Biochemist: This site on the endoribonuclease YbeY from Bacillota mixes aromatic and aliphatic side chains with many carboxylates. How does a small protein cover the greasy parts while living with so much negative charge? Here are the two partners.

The target is: MTLHVEYLNEIDENSEEFQELLANVLQKAAEMEKTGSAEVSVTIVTKERIQEINSEYRQKDAVTDVISFAMEEMGEDETEIIGGEETRFLGDIIICLDVAKEQAEEYGHSIEREMGFLAVHGFLHLLGYDHLNEKDEKAMFGRQEEILEQYGLKR

The starting design, a helical minibinder of 90 residues, is: SEREEYLREFRRKLPIVERQVETIRETAKDSPDLLRRLNDLVQMFRFRMHRLAKQGNARRMVEAVRQQIAVLAAFGKKVVKAVEAAPRAQ

Co-folded model of the target and the binder:
């Protein structure tokens, strides 16, 4: 089972600084969640850009640390429309680098740990986790910490 | 070229997405919640298309439009069920 991570750094299109990290941590997440063959996109952006995306696509004029756009679930009938190969696009994860840097400093851990955390958080949202109540919130955060620990990104 | 063939296929399939959106919008016209969900699906597709077009990847654009057709088919079924269960707004 392989997760394909389509990586784009909009701040510096030649930069691969976080590409290997995020691909590997999300592959670990995909293995632990047993997603099967799938695809996700990860885009690194500025504060201004994530505010623009939030405003244009979500009607929220605000900076945030991560945005995820989840693909709507399909049943077996609809899966046949795609054809014989079952590589599912799960959605988009958009991470604001400067907010991640600020949060890493605030929380006292590495930028790598924070970027991994935000990517896994967005990924679990694509899979249908949420945190609309305290029980679901604890389950989601617990899973996030487990994935990061198994990968080797300690607090 | 292979790229031109993918772009031709994309242009052939895109109207299917447009018709699905129009049909769902009419069906959900009295439900702000369903129209909001439809808009979310449309905006996700726009973001994905914009990204793929910038990358020049016509094959993946065809894959994405096929996936959108499937997603809208599934969502359309949910909209019909939801509207049939709701009281009429009069």
């Amino acid at each position: 089972m392989t997760l394909h991570v389509e990586y784009l750094n909009e701040i510096d299109e030649n930069s691969e600084e976080f590409q290997e990290l995020l691909a590997n941590v999300l592959q670990k997440a995909a293995e632990m969640e047993k997603t099967g063959s799938a695809e996700v996109s990860v885009t690194i952006v500025t504060k201004e850009r994530i505010q623009e995306i939030n405003s244009e696509y979500r009607q929220k004029d605000a900076v945030t640390d991560v945005i995820s756009f989840a693909m709507e679930e399909m049943g077996e009938d609809e899966t046949e429309i795609i054809g014989g190969e079952e590589t599912r696009f799960l959605g988009d994860i958009i991470i604001c680098l400067d907010v991640a840097k600020e949060q890493a400093e605030e929380y006292g851990h590495s930028i790598e740990r924070e970027m991994g955390f935000l990517a896994v958080h967005g990924f679990l949202h694509l899979l249908g986790y949420d945190h609309l109540n305290e029980k679901d919130e604890k389950a989601m955060f617990g899973r996030q910490e487990e994935i990061l620990e198994q990968y080797g990104l300690k607090r | 070229s292979e790229r031109e063939e993918y772009l031709r296929e994309f242009r052939r399939k895109l109207p299917i997405v447009e018709r699905q959106v129009e049909t769902i919008r009419e069906t959900a016209k009295d439900s702000p919640d369903l129209l909001r969900r439809l808009n979310d699906l449309v905006q996700m597709f726009r973001f994905r298309m914009h990204r793929l077009a910038k990358q020049g990847n016509a094959r993946r654009m065809v894959e994405a439009v096929r996936q959108q057709i499937a997603v809208l088919a599934a969502f359309g079924k949910k909209v019909v069920k939801a509207v049939e269960a709701a009281p009429r707004a009069q």

Structural biologist: We can compare each candidate with the parent sequence, meaning the best design up to that point. The structures are computed, and the effect of every change is inferred from those predictions rather than measured.

Biochemist: What does Glu63→Arg do in the binder's third helix?

Structural biologist: It is predicted to boost binding greatly. The glutamate has no steady partner, whereas arginine forms a salt bridge with target Glu39 and lies against target Phe89. The binder also shifts, and its Arg37 trades target Glu72 for Glu73. Removing a negative charge near an acidic surface may matter as much as the new contacts. This becomes the parent sequence.

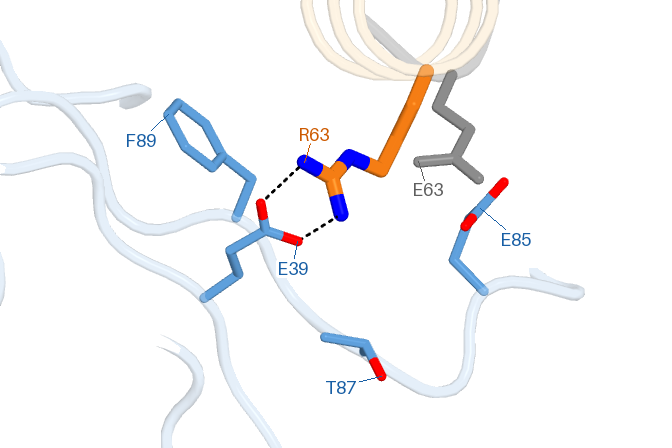
Glu63→Arg, with the old side chain gray, the new one orange, and target Glu39, Glu85, Thr87 and Phe89 blue. These views use one predicted model apiece and draw its polar contacts as dashes; the text follows the consensus of the predictions, so the two can differ.

Biochemist: And Arg60→Lys, a turn earlier?

Structural biologist: Predicted binding is about the same. Lysine keeps the salt bridges to target Glu6 and Glu39, while giving up a hydrogen bond to His4 and packing against Glu6. Positive charge seems to be the useful feature here. The parent sequence keeps arginine.

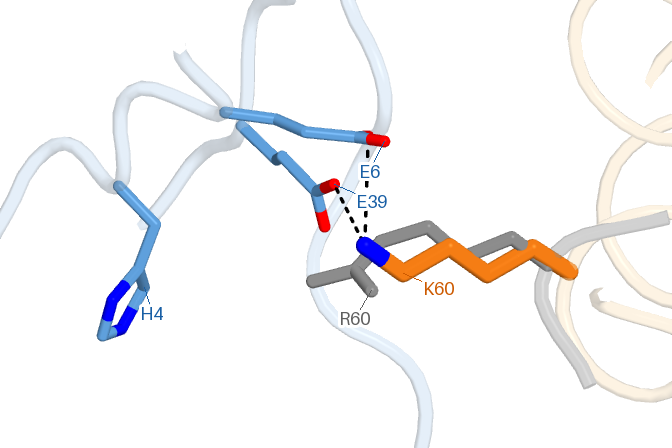
Arg60→Lys beside target His4, Glu6 and Glu39.

Biochemist: What about Glu2→Leu in the first helix?

Structural biologist: This candidate is predicted to bind more weakly and is set aside. Neither side chain has a steady contact with the target. Elsewhere, binder Arg37 loses its salt bridge to target Glu73 and binder Ala70 meets target Met74, but nothing at position 2 itself explains the result.

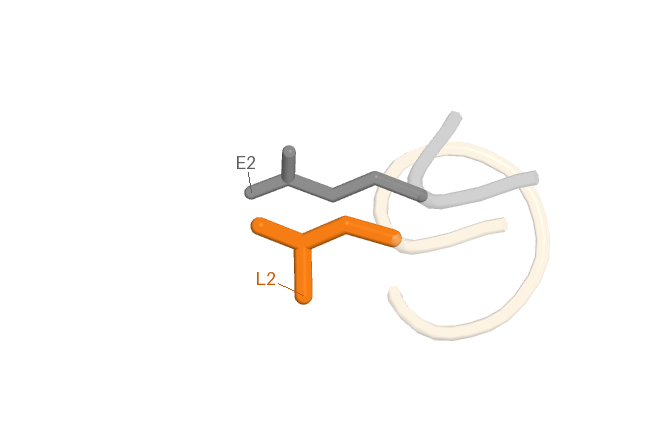
Glu2→Leu, with no target residue near enough to draw.

Biochemist: How does Ala64→Ile fare in the third helix?

Structural biologist: It is predicted to be tolerated, without a gain, so alanine stays. Alanine only grazes target Met71, while isoleucine reaches target Phe89. However, binder Arg63 loses its own packing against that ring, and binder His50 its packing against target Tyr57, so the effects may cancel.

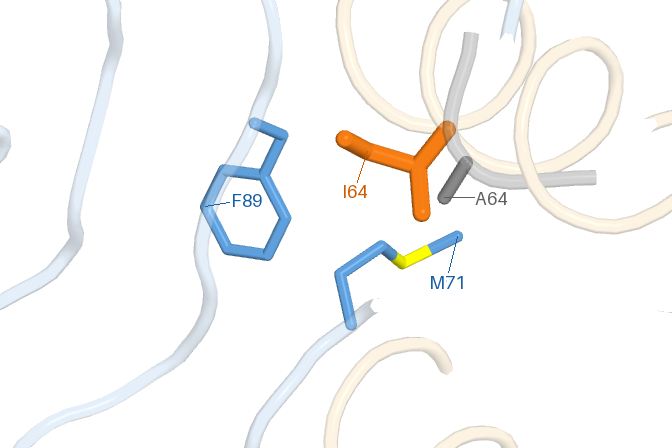
Ala64→Ile with target Met71 and Phe89.

Biochemist: In the second helix, what happens with Phe47→Ile?

Structural biologist: Predicted binding is far weaker. The phenylalanine ring nestles among target Ile53, Tyr57, Phe69, Asp92 and Ile94. With isoleucine, the binder cannot be placed reliably, so there are no new contacts to describe. A shorter, branched side chain probably cannot fill a largely hydrophobic hollow that suits a flat ring. Phe47 remains.

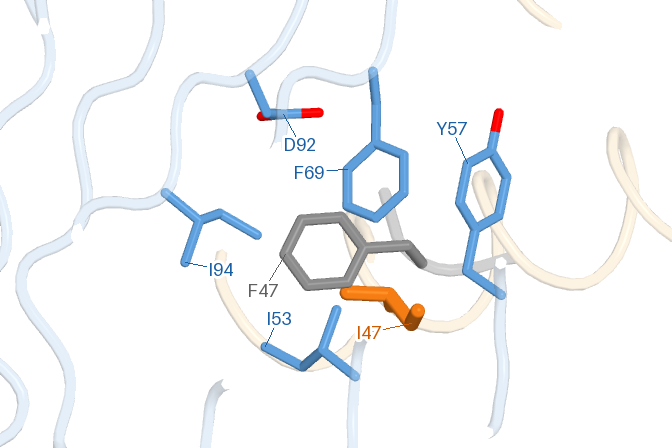
Phe47→Ile among target Ile53, Tyr57, Phe69, Asp92 and Ile94.

Biochemist: And Gln67→Val in the third helix?

Structural biologist: That is predicted to diminish binding sharply. Both residues rest against target Met71, but only glutamine can hydrogen bond to the backbone of target Phe89. Binder Arg60 also loses its packing against target Glu6. The backbone bond looks like the important loss, and glutamine is retained.

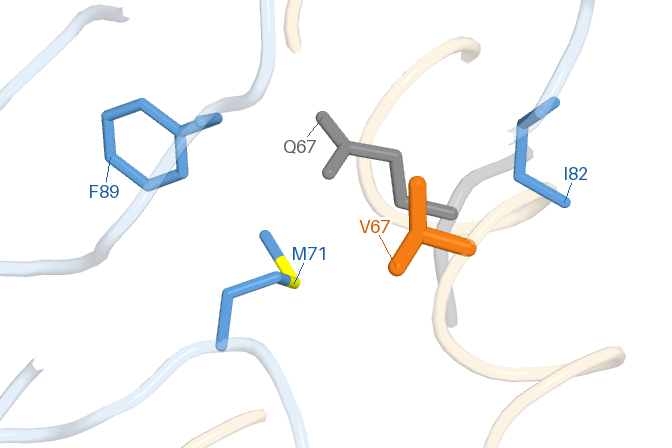
Gln67→Val near target Met71, Ile82 and Phe89.

Biochemist: What comes of Arg51→Met in the second helix?

Structural biologist: It is predicted to be damaging and is not kept. Arginine forms salt bridges with target Glu6 and Asp92 and a hydrogen bond with Ser41; methionine merely brushes target Leu8, Glu10, Thr43 and Arg49. Binder Arg48 turns to Glu6, giving up backbone bonds to target Phe69 and Ala70, and binder Lys54 pairs with target Glu10. These adjustments apparently cannot make up for a neutral side chain facing a polar, acidic patch.

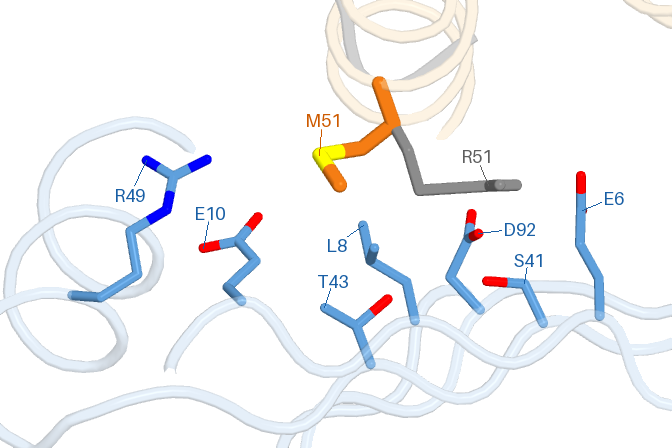
Arg51→Met with nearby target residues, including Glu6, Ser41, Thr43 and Asp92.

Biochemist: Suppose Glu2→Leu and Arg60→Lys come together with Met44→Ala in the second helix?

Structural biologist: The combination is predicted to bind more tightly, and all three enter the parent sequence. Ala44 keeps methionine's contact with target Phe69 but not with Ala70. Lys60 holds both salt bridges, and Leu2 still has no steady partner. Binder Lys78 gains a bond to the backbone of target Glu73, while binder Arg48 loses its two backbone bonds and a salt bridge to target Asp92. It is tempting to credit alanine, since neither companion helps alone, but no candidate isolates it.

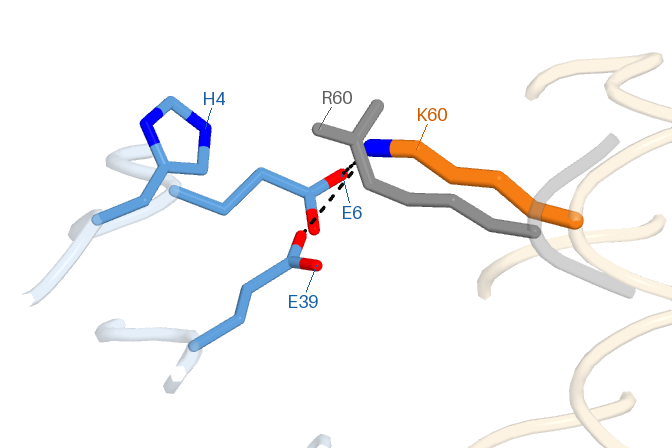
Arg60→Lys, one of the three changes, with target His4, Glu6 and Glu39.

Biochemist: What does Arg66→Lys do in the third helix?

Structural biologist: Predicted binding is essentially unchanged. Arginine only skims target Glu85 and lysine has no steady contact, so there seems little to lose in a swap that preserves charge. Arg66 stays.

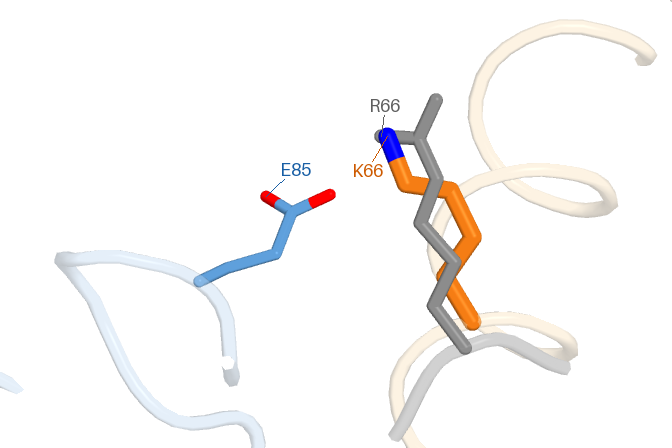
Arg66→Lys beside target Glu85.

Biochemist: Returning to position 63, how about Arg63→Asn?

Structural biologist: It is predicted to be tolerated, though it is not adopted. In this parent sequence, arginine makes only glancing contact with target Glu85 and Thr87, and asparagine has no steady partner. This suggests that the earlier gain owes much to removing glutamate.

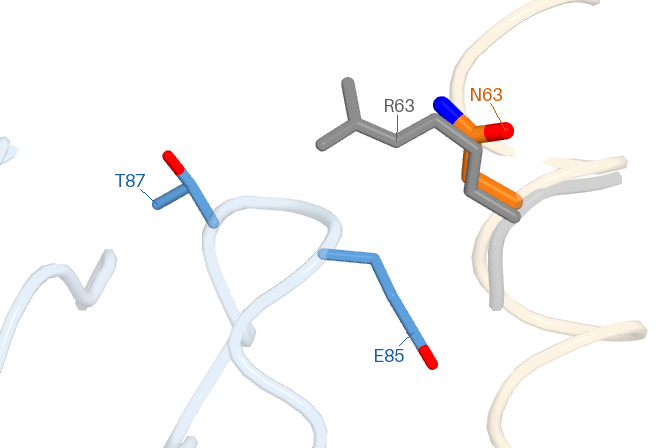
Arg63→Asn near target Glu85 and Thr87.

Biochemist: What about Arg37→Lys and Ala44→Ile in the second helix, together with Arg63→Val?

Structural biologist: This candidate is predicted to bind far more weakly and is dropped. Lys37 lacks arginine's salt bridge to target Glu73, Ile44 touches target Phe69 as alanine does, and Val63 has no steady contact. The binder shifts: its Gln67 loses the backbone bond to target Phe89 and its Phe75 leaves Glu73, although its Arg48 regains bonds to target Phe69 and Asp92. Shorter reach at 37 or branching at 44 could contribute, but the three effects cannot be separated.

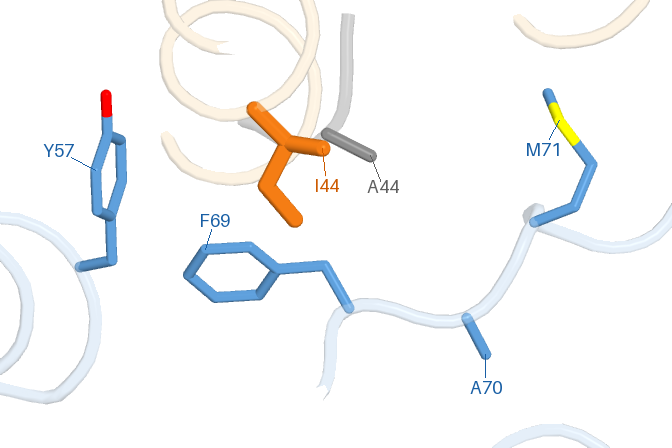
Ala44→Ile, one of the three changes, with target Tyr57, Phe69, Ala70 and Met71.

Biochemist: And Phe47→Arg?

Structural biologist: It is predicted to be severely damaging. Where phenylalanine sits snugly against target Ile53, Tyr57, Phe69, Asp92 and Ile94, arginine leaves no trustworthy arrangement of the complex. Even with Asp92 nearby, burying a charge among those hydrophobic groups is probably costly. The ring is kept.

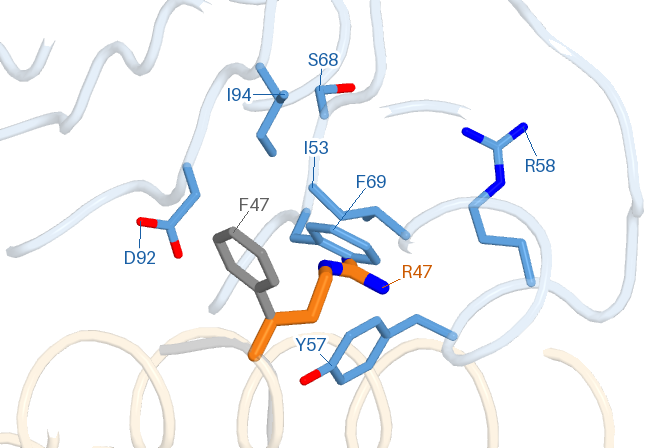
Phe47→Arg laid onto the earlier design's pose, with target residues including Ile53, Tyr57, Phe69, Asp92 and Ile94.

Biochemist: How does Arg63→Pro fare?

Structural biologist: Predicted binding holds about level, and the parent sequence stands. Proline gives up only the faint contacts with target Glu85 and Thr87. It often strains a helix because it lacks a backbone amide hydrogen, but no such penalty is evident in this outcome.

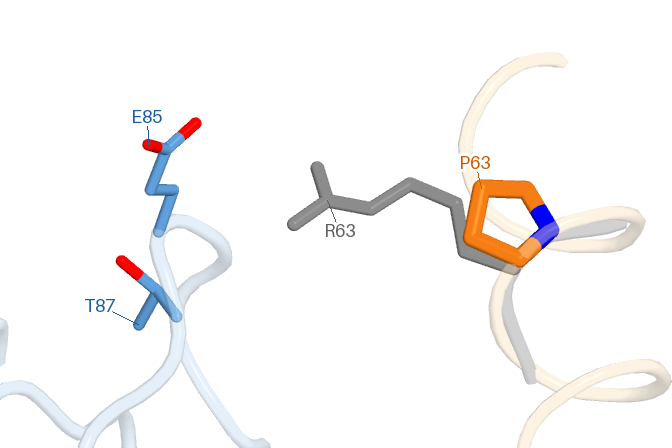
Arg63→Pro beside target Glu85 and Thr87.

Biochemist: What happens with Gln43→Val in the second helix, plus Gln67→Phe and Phe75→His in the third?

Structural biologist: Together they are predicted to diminish binding greatly, and none is kept. Val43 retains target Tyr57 and adds Phe69, while His75 keeps contact with target Glu73 and adds a hydrogen bond. Phe67 lies against target Met71, Ile82 and Phe89 but forfeits glutamine's hydrogen bonds to Glu72 and the Phe89 backbone. Binder Lys78 loses its backbone bond too. The extra packing may not repay those polar losses, though no single change can be blamed.

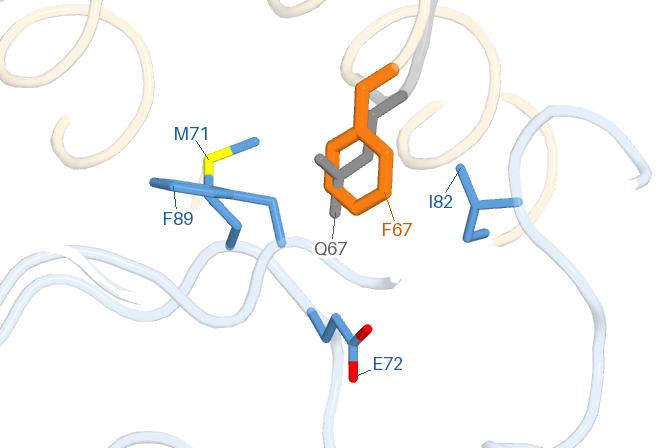
Gln67→Phe, one of the three changes, with target Met71, Glu72, Ile82 and Phe89.

Biochemist: And Gln67→Val alone, in the present parent sequence?

Structural biologist: Predicted binding is weaker, so glutamine stays. Valine touches target Met71 but cannot replace the bonds to target Glu72 and the Phe89 backbone. Binder Arg48 recovers its links to target Phe69 and Asp92, apparently not enough to compensate. A loss in two backgrounds argues that glutamine's reach and amide matter.

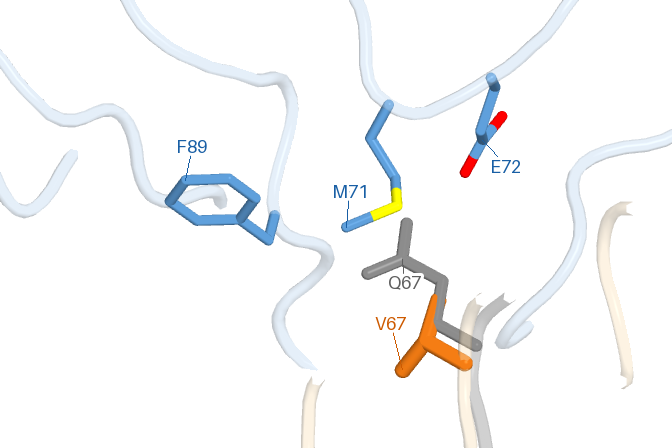
Gln67→Val near target Met71, Glu72 and Phe89.

Biochemist: And Ala64→Ile in this same background?

Structural biologist: Here it is predicted to be advantageous, and it joins the parent sequence. Alanine has no steady contact, while isoleucine settles against target Phe89. Binder Arg48 leaves target Met71 and forms salt bridges with Glu6 and Asp92, and binder Arg51 gains a hydrogen bond to target Thr43. Isoleucine reaches the same ring in the earlier candidate without benefit, so its value probably depends on how its neighbours are arranged.

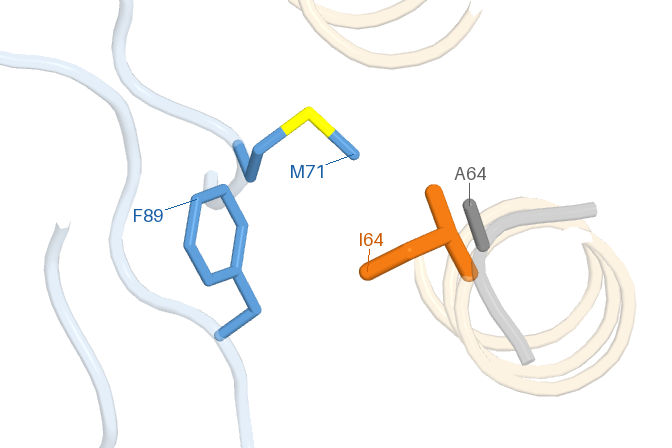
Ala64→Ile beside target Met71 and Phe89.

Biochemist: What does His50→Ala do in the second helix?

Structural biologist: It is predicted to be tolerated, with no advantage, so histidine remains. Histidine both hydrogen bonds to target Tyr57 and leans against it, whereas alanine scarcely reaches it. Those contacts seem to contribute little overall.

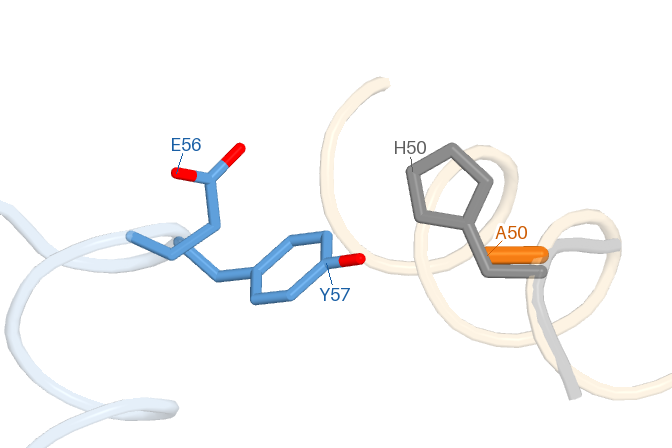
His50→Ala with target Glu56 and Tyr57.

Biochemist: Which design ranks highest overall?

Structural biologist: The one carrying Glu2→Leu, Met44→Ala, Arg60→Lys, Glu63→Arg and Ala64→Ile. It is predicted to bind far more tightly than the start, with a confidently modelled interface.

Its sequence is: SLREEYLREFRRKLPIVERQVETIRETAKDSPDLLRRLNDLVQAFRFRMHRLAKQGNARKMVRIVRQQIAVLAAFGKKVVKAVEAAPRAQ

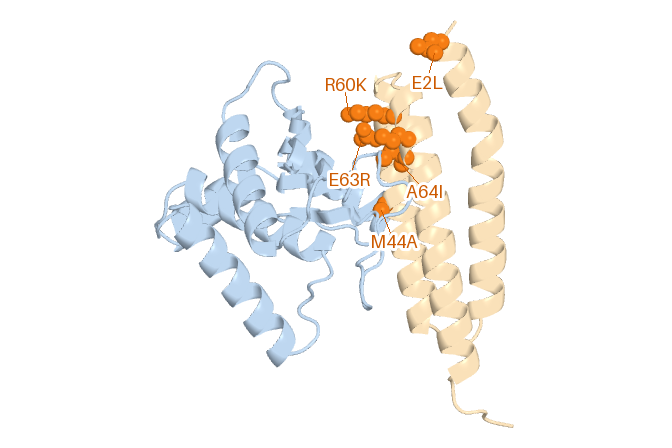
The whole final complex, with the target pale blue, the binder pale orange and side chains that differ from the start as orange spheres.

Biochemist: So what does this target want from a binder?

Structural biologist: The predictions favor an aromatic anchor, a well-placed amide and positive charges around them. On the binder, that means phenylalanine at 47, against target Ile53, Tyr57, Phe69 and Ile94, and glutamine at 67, bonded to the backbone of target Phe89. They favor arginine at 51, which shares the polar patch around target Glu6 and Asp92 with binder Arg48, and either lysine or arginine at 60, facing target Glu6 and Glu39. Isoleucine at 64 helps in one background, and alanine at 44 is supported only as part of a combination.

They disfavor glutamate at binder position 63, although neutral residues can be tolerated there, and positions 50 and 66 also allow some latitude. The changes to avoid are replacing the Phe47 ring with a branched or charged side chain, and exchanging the polar groups at 51 or 67 for hydrophobic ones.